# Reading a Helical Face: A Nanobody Against a DUF2508 Family Protein

## The site and its chemical problem

The target is a DUF2508 family protein from Cohnella, and the sequence shown may be one domain of it.

Target sequence: MNHERIAELRALEADCYGVCFYMLQEEKSALQAAQAALADLYRDGEFWRLQVQERERQLFRVAVSRALKQCGQ

The site lies mostly on helices, and its chemistry is mixed. F21, Y22 and F60 offer aromatic surface, while V19, M23, V64 and L68 add greasy patches. A11, A14 and G18 are small and leave shallow ground. Charge is close by: D15 and E56 are acidic, R57 and R61 basic. A binder must cover the greasy surface without leaving the charges unanswered.

The binder is a nanobody, a single antibody domain that reaches its target mainly through three loops, CDR1, CDR2 and CDR3. Its residues are numbered sequentially along the chain, not by an antibody scheme.

Starting binder sequence: QVKLEESGGGLVQAGGSLRLSCAASGRSFDIKILGWFRQTPGKERELVAAIVVLDDSTHYADSVKGRFTISRDNAKSTVYLQMNSLKPEDTAVYYCAARPSYESPVYWGPGTQVTVSS

Co-folded model of the target and the binder:
Amino acid sequence: MNHERIAELRALEADCYGVCFYMLQEEKSALQAAQAALADLYRDGEFWRLQVQERERQLFRVAVSRALKQCGQ
Amino acid sequence: QVKLEESGGGLVQAGGSLRLSCAASGRSFDIKILGWFRQTPGKERELVAAIVVLDDSTHYADSVKGRFTISRDNAKSTVYLQMNSLKPEDTAVYYCAARPSYESPVYWGPGTQVTVSS
């Protein structure tokens, strides 16, 4: 794992959790969704080609998707 | 610091429409995400619709897709929920919610009752 990418994902963790908690209103499920979203973003080669401002938009989209999937379970 | 107040709720027949409004007041703020939640007795509050201020993207619960539309008027600090083709299962207390930053708490309005009769 690239150390710069790990550091960037750690900086995004609060934003990712914040989105998931807003949607789920429950800490355990929000954490699960946020962790899944961060894993998705790490594996997404297109995400790392985005400019920084565009990364925030993609983070939100992936986090929302994982939060919605958590509700369906 | 942020106060939210919903309006537009009430009693409506199935198939009817309502428009909910949420006025934000208080100190000047920069909101990151706005949305509507609903709650029926004995159930947890659930997301209905959300709008992300950064890119104006909208997100909906599957149960309301195609029937409900979220929008906002940034000039008036107001978010709307247009509710069409209402069903009895849409009956709930509807809450407006806003988050100024992802590190801040979610701010909630007091809620407005929507009742859909057959």

Everything below is computed: the structures are modelled, and each outcome reflects how a predictor judges the interface, not a laboratory measurement. The model gives the starting design no reliable placement on the target. Each trial alters the parent sequence, meaning the best design so far.

## CDR1 and CDR3, the central loops

Trial 1. Problem: R99 sits early in the binder's CDR3. The change R99->T swaps a long, positively charged side chain for a short, polar, uncharged one. What happens to predicted binding?

Solution: R99->T is predicted to be neutral, and the parent sequence stays as it is. Neither R99 nor T99 has a reliably modelled position, so there are no contacts to compare and the result has no structural explanation.

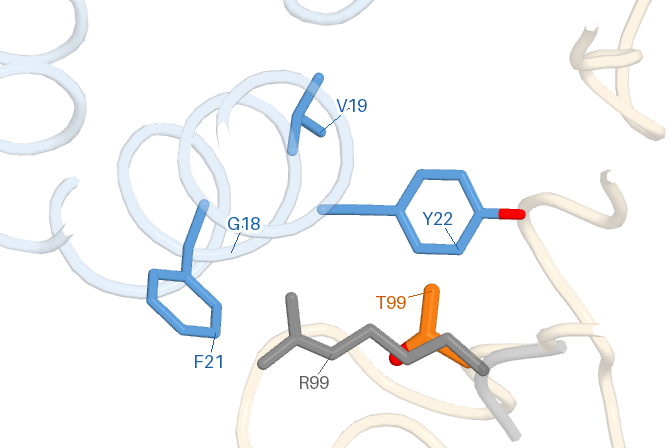
Close-up of R99->T, with the old side chain in gray, the new one in orange and target residues G18, V19, F21 and Y22 in blue. Throughout, dashed lines are the polar contacts of just the one model drawn; some don't hold up in repeat predictions, and the text doesn't count them.

Trial 2. Problem: Two changes come together. L34->N, in CDR1, replaces a greasy side chain with a polar one; S57->T, in CDR2, adds a methyl group to a small polar one. Does the pair help, hurt or do nothing?

Solution: Together, L34->N and S57->T are predicted to diminish binding, so the parent sequence is kept. With no dependable pose before or after, contacts cannot say why, and the pair alone cannot show which change is responsible.

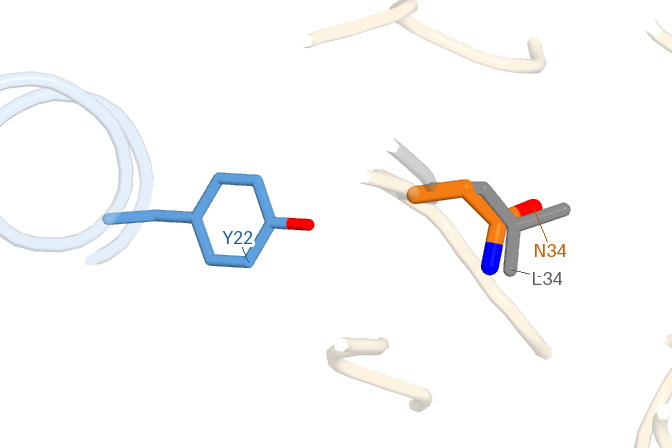
Close-up of L34->N, with target residue Y22.

Trial 3. Problem: Now L34->N is made alone, with S57 left in place. What does the CDR1 change do by itself?

Solution: On its own, L34->N is again predicted to be deleterious, and it is not carried forward. The loss therefore doesn't need S57->T, whose own effect remains unknown. Position 34 probably prefers a greasy side chain to a polar one, though no reliable contact is available to support that inference.

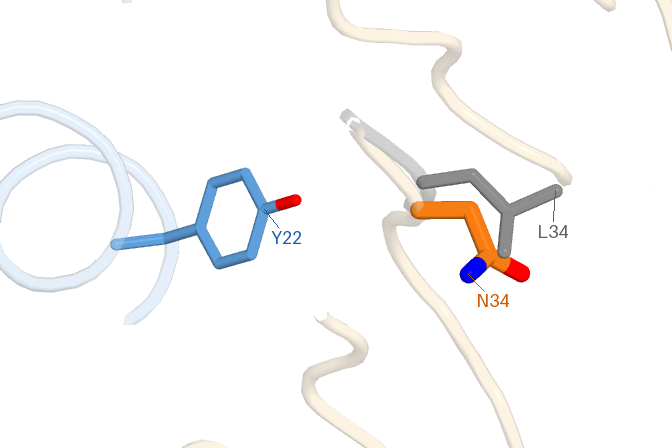
Close-up of L34->N as a single change, with target residue Y22.

Trial 4. Problem: G35, at the end of CDR1, is the smallest and most flexible of residues. G35->P puts the most rigid one in its place. How does the complex respond?

Solution: G35->P is predicted to be neutral, leaving the parent sequence unchanged. One might expect such a stiff replacement to matter, but neither version is placed confidently on the target. The trial therefore says little about what this position does in a well-formed interface.

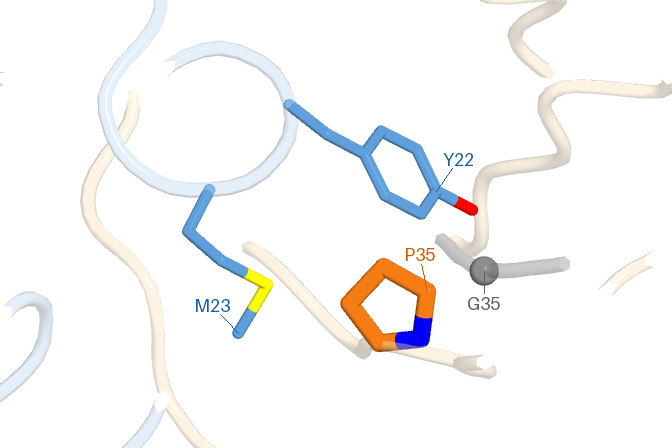
Close-up of G35->P, with target residues Y22 and M23.

## The two ends of CDR3

Trial 5. Problem: V106 lies near the far end of CDR3. V106->I keeps the side chain greasy and branched but makes it one carbon larger. Is so small a step noticeable?

Solution: V106->I is predicted to boost binding by a large margin, and it enters the parent sequence. V106 has no trustworthy position beforehand; I106 is modelled against the target's F21 and Y22. The extra greasy surface probably suits these two aromatic residues, although the old contacts are too uncertain for a direct comparison.

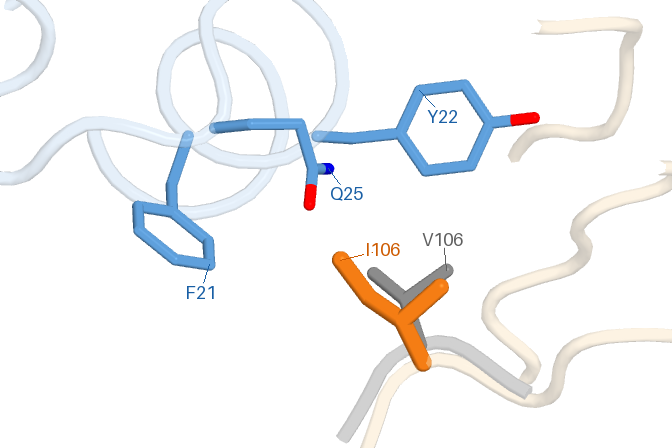
Close-up of V106->I, with target residues F21, Y22 and Q25.

Trial 6. Problem: Position 99 returns, now in a parent sequence that carries I106. R99->Y trades a positive charge for an aromatic ring with a hydroxyl group. Which does the site prefer?

Solution: R99->Y is predicted to stabilize the complex, a plain gain, and becomes part of the parent sequence. The side chain of R99 hydrogen-bonds to the backbone of the target's G18. Y99 instead hydrogen-bonds to D15 and lies against G18, V19, Y22 and F60. Elsewhere in the binder, K32 gains a salt bridge with D15 and contact with F60, and I33 reaches V19, while Y102 gives up G18, V19 and F60. A likely reason for the gain is that tyrosine offers both greasy and polar character to a surface that has both.

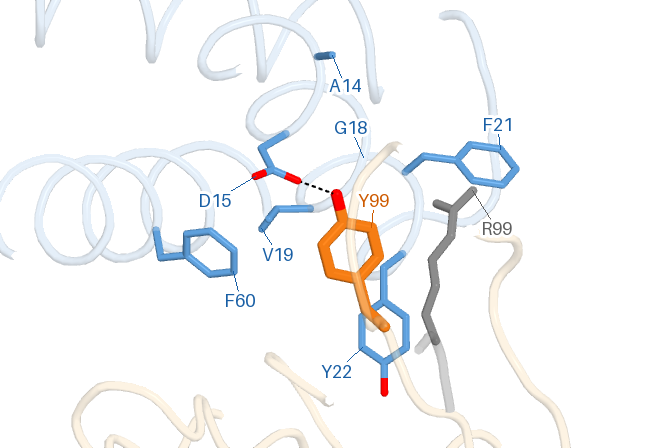
Close-up of R99->Y, with target residues A14, D15, G18, V19, F21, Y22 and F60.

## The loops over the helices

Trial 7. Problem: I33 is in CDR1. I33->L keeps the same number of carbons and the same greasiness, moving only the branch point. Does the shape matter?

Solution: I33->L is predicted to be neutral, and the parent sequence keeps I33. Both side chains touch the same target residues, V19, Y22 and F60. Their similar size and greasiness probably make them interchangeable here.

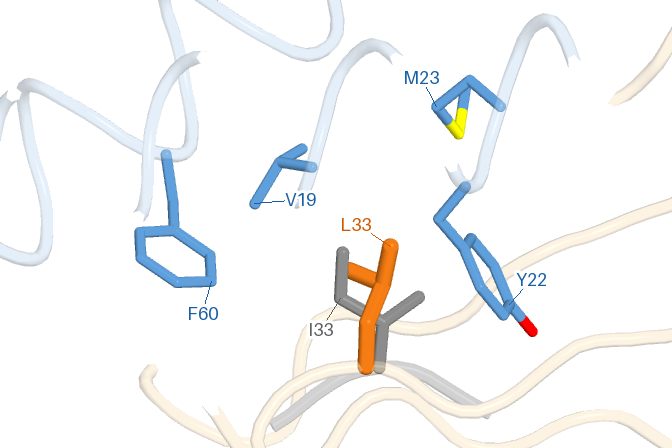
Close-up of I33->L, with target residues V19, Y22, M23 and F60.

Trial 8. Problem: Two changes arrive together. L54->F puts an aromatic ring in CDR2, and Y99->K puts a flexible, positively charged chain in CDR3. What is the combined effect?

Solution: The combination of L54->F and Y99->K is predicted to be strongly deleterious and is dropped. L54 touches the target's E56, R57 and F60; F54 keeps only R57 and F60. Y99 loses its hydrogen bond to D15 and its contacts with V19 and F60, so K99 meets only G18 and Y22. The binder's K32 also loses its salt bridge with D15, I33 its contact with V19, and Y102 its contact with A11. Lysine lacks tyrosine's ring, which may contribute, but the trial cannot divide the blame between the two changes.

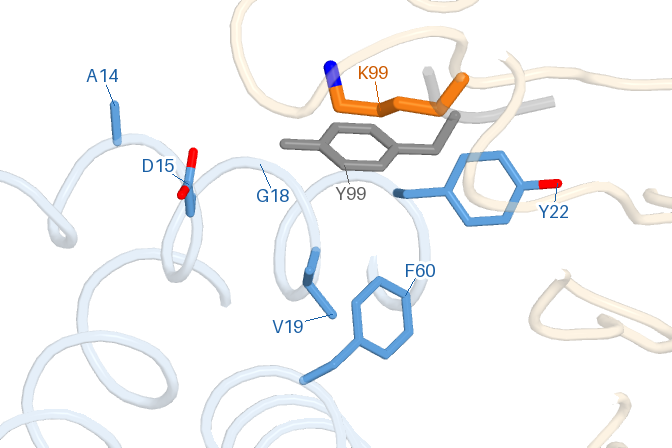
Close-up of Y99->K, with target residues A14, D15, G18, V19, Y22 and F60.

Trial 9. Problem: I106->Y replaces the compact, greasy side chain near the end of CDR3 with a larger ring bearing a hydroxyl. Are the target's aromatic neighbors better served?

Solution: I106->Y is predicted to destabilize the complex severely, so I106 stays. Locally, nothing seems lost: Y106 still touches F21 and Y22 and adds a side-chain hydrogen bond to the backbone of Y22. The losses lie elsewhere in the binder, where K32 and Y99 both let go of D15 and Y102 leaves A11. Perhaps the bulkier ring is accommodated only at the expense of the rest of the interface.

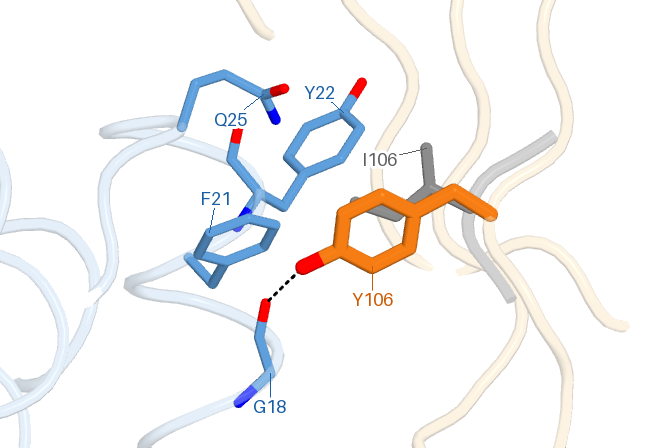
Close-up of I106->Y, with target residues G18, F21, Y22 and Q25.

## The middle of CDR3 and its neighbors

Trial 10. Problem: Y102 is in the middle of CDR3. Y102->I removes the ring and its hydroxyl, leaving a smaller, purely greasy side chain. How much does that cost?

Solution: Y102->I is predicted to be neutral, and the parent sequence does not change. Y102 lies against the target's A11, A14 and D15, and its backbone hydrogen-bonds to D15; I102 keeps only A14. The binder's K32 and Y99 also lose their links to D15. The contacts do not explain why so many losses leave the prediction level.

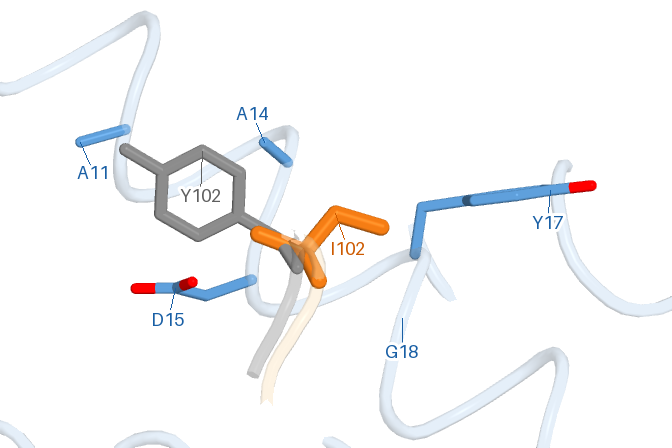
Close-up of Y102->I, with target residues A11, A14, D15, Y17 and G18.

Trial 11. Problem: A50, at the start of CDR2, carries only a methyl group. A50->Y fills its place with a large aromatic side chain. Is more surface an advantage?

Solution: A50->Y is predicted to diminish binding greatly and is left behind. A50 makes only slight contact with the target's M23, whereas Y50 presses against M23 and V64, and K32 gains contact with E56. In exchange, I33 loses F60, and L54 loses both E56 and F60. The likeliest reading is one of size: the large ring gains its own contacts while disturbing those of its neighbors.

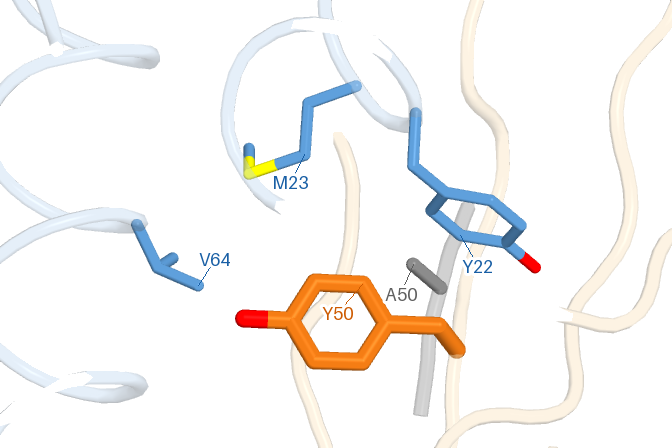
Close-up of A50->Y, with target residues Y22, M23 and V64.

Trial 12. Problem: Two changes are made at once. K32->R, in CDR1, exchanges one positively charged side chain for another; Y102->H, in CDR3, exchanges a phenol ring for a smaller, more polar one. What does the pair do?

Solution: K32->R with Y102->H is predicted to be beneficial, a plain improvement, and both changes join the parent sequence. R32 repeats the contacts of K32: salt bridges with the target's D15 and E56, and packing against F60. H102 keeps the contacts of Y102 with A11, A14 and D15, including the backbone hydrogen bond to D15, and adds one from its side chain. That extra polar link to an acidic residue may help, but no trial separates the two changes.

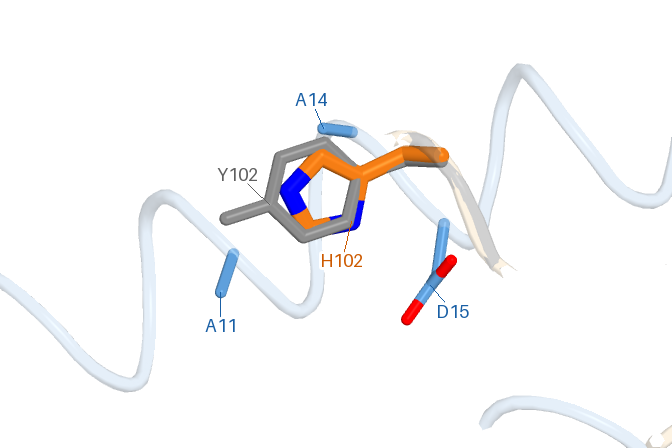
Close-up of Y102->H, with target residues A11, A14 and D15.

## CDR2 and the residues beside it

Trial 13. Problem: V52 is a greasy residue in CDR2. V52->N makes it polar at similar size. Does the site object?

Solution: V52->N is predicted to be neutral, and V52 remains. V52 packs against the target's F60; N52 makes only glancing contact with F60, R61 and V64. R32 also loses its salt bridge with D15. Why these losses leave the prediction unmoved is not clear from the contacts.

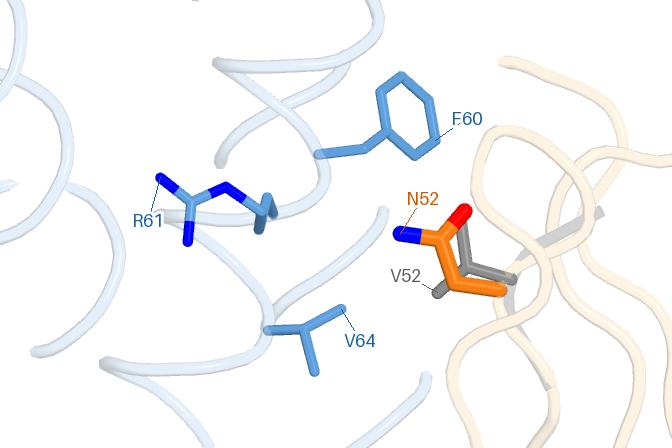
Close-up of V52->N, with target residues F60, R61 and V64.

Trial 14. Problem: I33->L and V52->N are now combined, one subtle change of shape in CDR1 and one change of polarity in CDR2. Do they add up to something new?

Solution: No shift is predicted: I33->L plus V52->N is neutral, and the parent sequence stands. L33 holds V19, Y22 and F60 just as I33 does, N52 again has only light contact with F60, R61 and V64, and R32 again loses D15. The pair behaves as each change does alone, so no hidden cooperation appears.

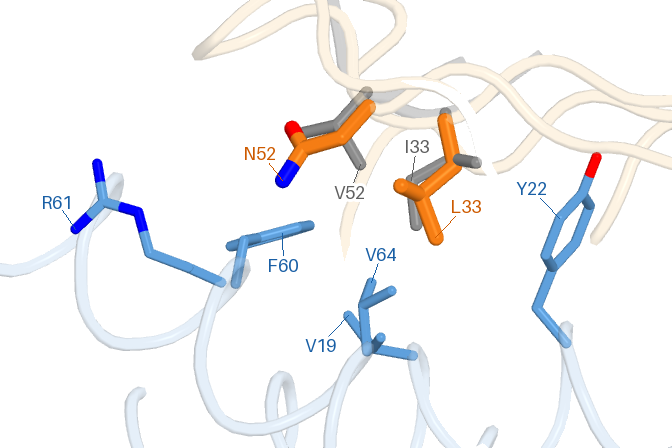
Close-up of I33->L and V52->N, with target residues V19, Y22, F60, R61 and V64.

Trial 15. Problem: L54->A trims a greasy CDR2 side chain to a methyl group, and Y99->L replaces the CDR3 ring with a purely greasy chain. What follows from making both?

Solution: L54->A and Y99->L together are predicted to be severely deleterious and go no further. L54 packs against the target's E56, R57 and F60, with a backbone hydrogen bond to R57; A54 barely reaches R57. Y99 gives up D15, G18, V19 and F60, leaving L99 with Y22 alone. R32 loses its salt bridge with D15, and H102 loses A11 and its backbone hydrogen bond to D15. Less side-chain surface at both positions is a reasonable explanation, but their shares cannot be separated.

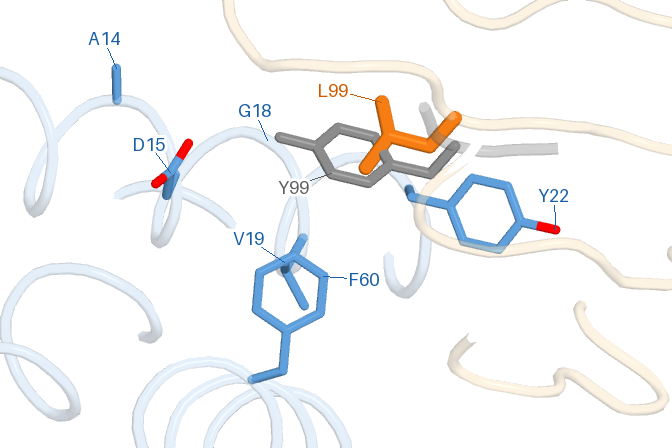
Close-up of Y99->L, with target residues A14, D15, G18, V19, Y22 and F60.

## The outer part of CDR3, and CDR1 again

Trial 16. Problem: S104 is a small polar residue in the later part of CDR3. S104->F gives it a large greasy ring. Can the ring find something to hold?

Solution: S104->F is predicted to be neutral, so S104 stays. Neither side chain makes lasting contact with the target. The added ring probably changes little because it has no target surface to meet.

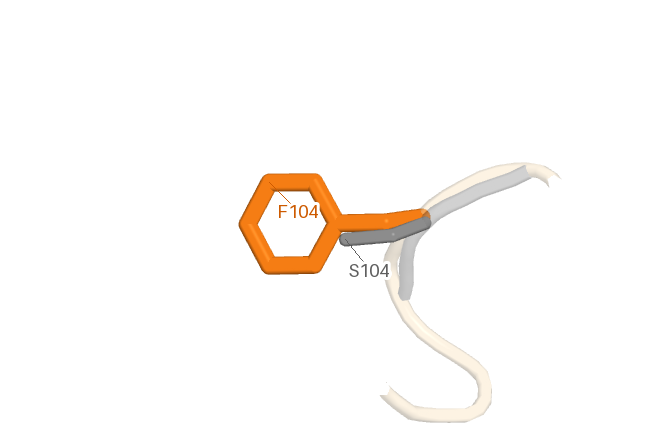
Close-up of S104->F, where no target residue is close enough to be drawn.

Trial 17. Problem: I33->W puts the largest natural side chain into CDR1, while H102->K puts a flexible positive charge into CDR3. How does the complex take both?

Solution: I33->W and H102->K are jointly predicted to be highly deleterious, and the parent sequence is retained. I33 starts against V19, Y22 and F60; H102 starts against A11, A14 and D15, with two hydrogen bonds to D15. Afterwards the model no longer places either residue reliably. Tryptophan's bulk may be too much for position 33, but H102->K could equally be at fault.

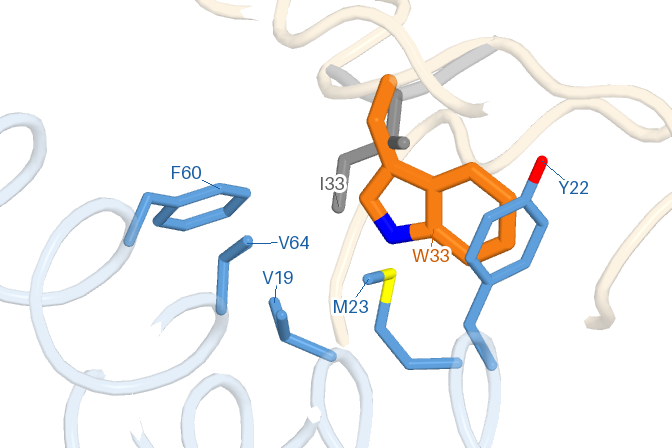
Close-up of I33->W, the variant laid onto the earlier design's pose, with target residues V19, Y22, M23, F60 and V64.

## The complete interface

The best design overall is the parent sequence after trial 12. It differs from the start by K32->R, R99->Y, Y102->H and V106->I, is predicted to bind far better, and has a confidently modelled interface. Whether it binds in reality is unknown.

Final binder sequence: QVKLEESGGGLVQAGGSLRLSCAASGRSFDIRILGWFRQTPGKERELVAAIVVLDDSTHYADSVKGRFTISRDNAKSTVYLQMNSLKPEDTAVYYCAAYPSHESPIYWGPGTQVTVSS

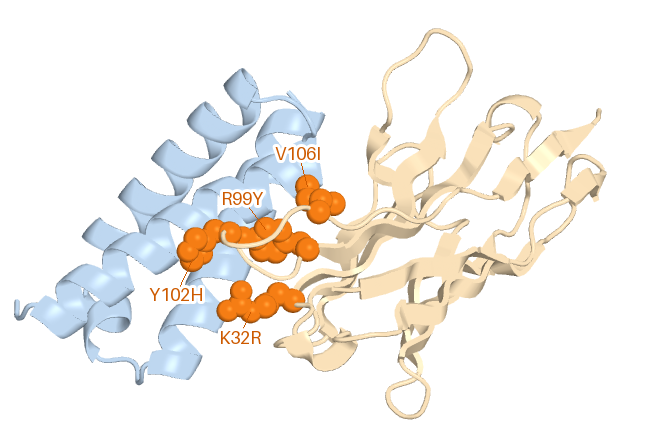
The whole final complex, with the target in pale blue, the binder in pale orange and the side chains that differ from the start as orange spheres.

## What this target wants from a binder

The predictions favor a greasy and aromatic center with polar contacts around it. At position 106, facing F21 and Y22, they favor isoleucine: valine is far weaker in the starting design, and tyrosine is far worse later. At 99, they favor tyrosine, which meets D15 as well as G18, V19, Y22 and F60. Lysine and leucine there accompany large losses, but always alongside a change at 54. Leucine at 54, against E56, R57 and F60, is therefore a sensible choice to keep, not a proven requirement.

Position 33 accepts isoleucine or leucine against V19, Y22 and F60; tryptophan is doubtful, having been tried only with K102. Position 32 suits a positive charge facing D15 and E56. Histidine at 102 adds a link to D15, though its benefit cannot be separated from that of R32, and isoleucine does as well as tyrosine there.

Some interface positions are never varied. D55 forms a salt bridge with R61, H59 packs against V64 and L68, L47 meets M23, F37 touches Y22 and Q25, and W108 touches Q25. The backbones of G35 and A97 hydrogen-bond to Y22. The predictions give reason to preserve these contacts, but no test of alternatives within the confident pose.

What to avoid is bulk at position 50, where a large ring accompanies lost contacts nearby, and a polar side chain at 34. Position 52 tolerates valine or asparagine, and 104 has no target surface to use. The wider lesson is that a new contact is not automatically a gain: Y50 and Y106 both add contacts, yet both are predicted to weaken the whole.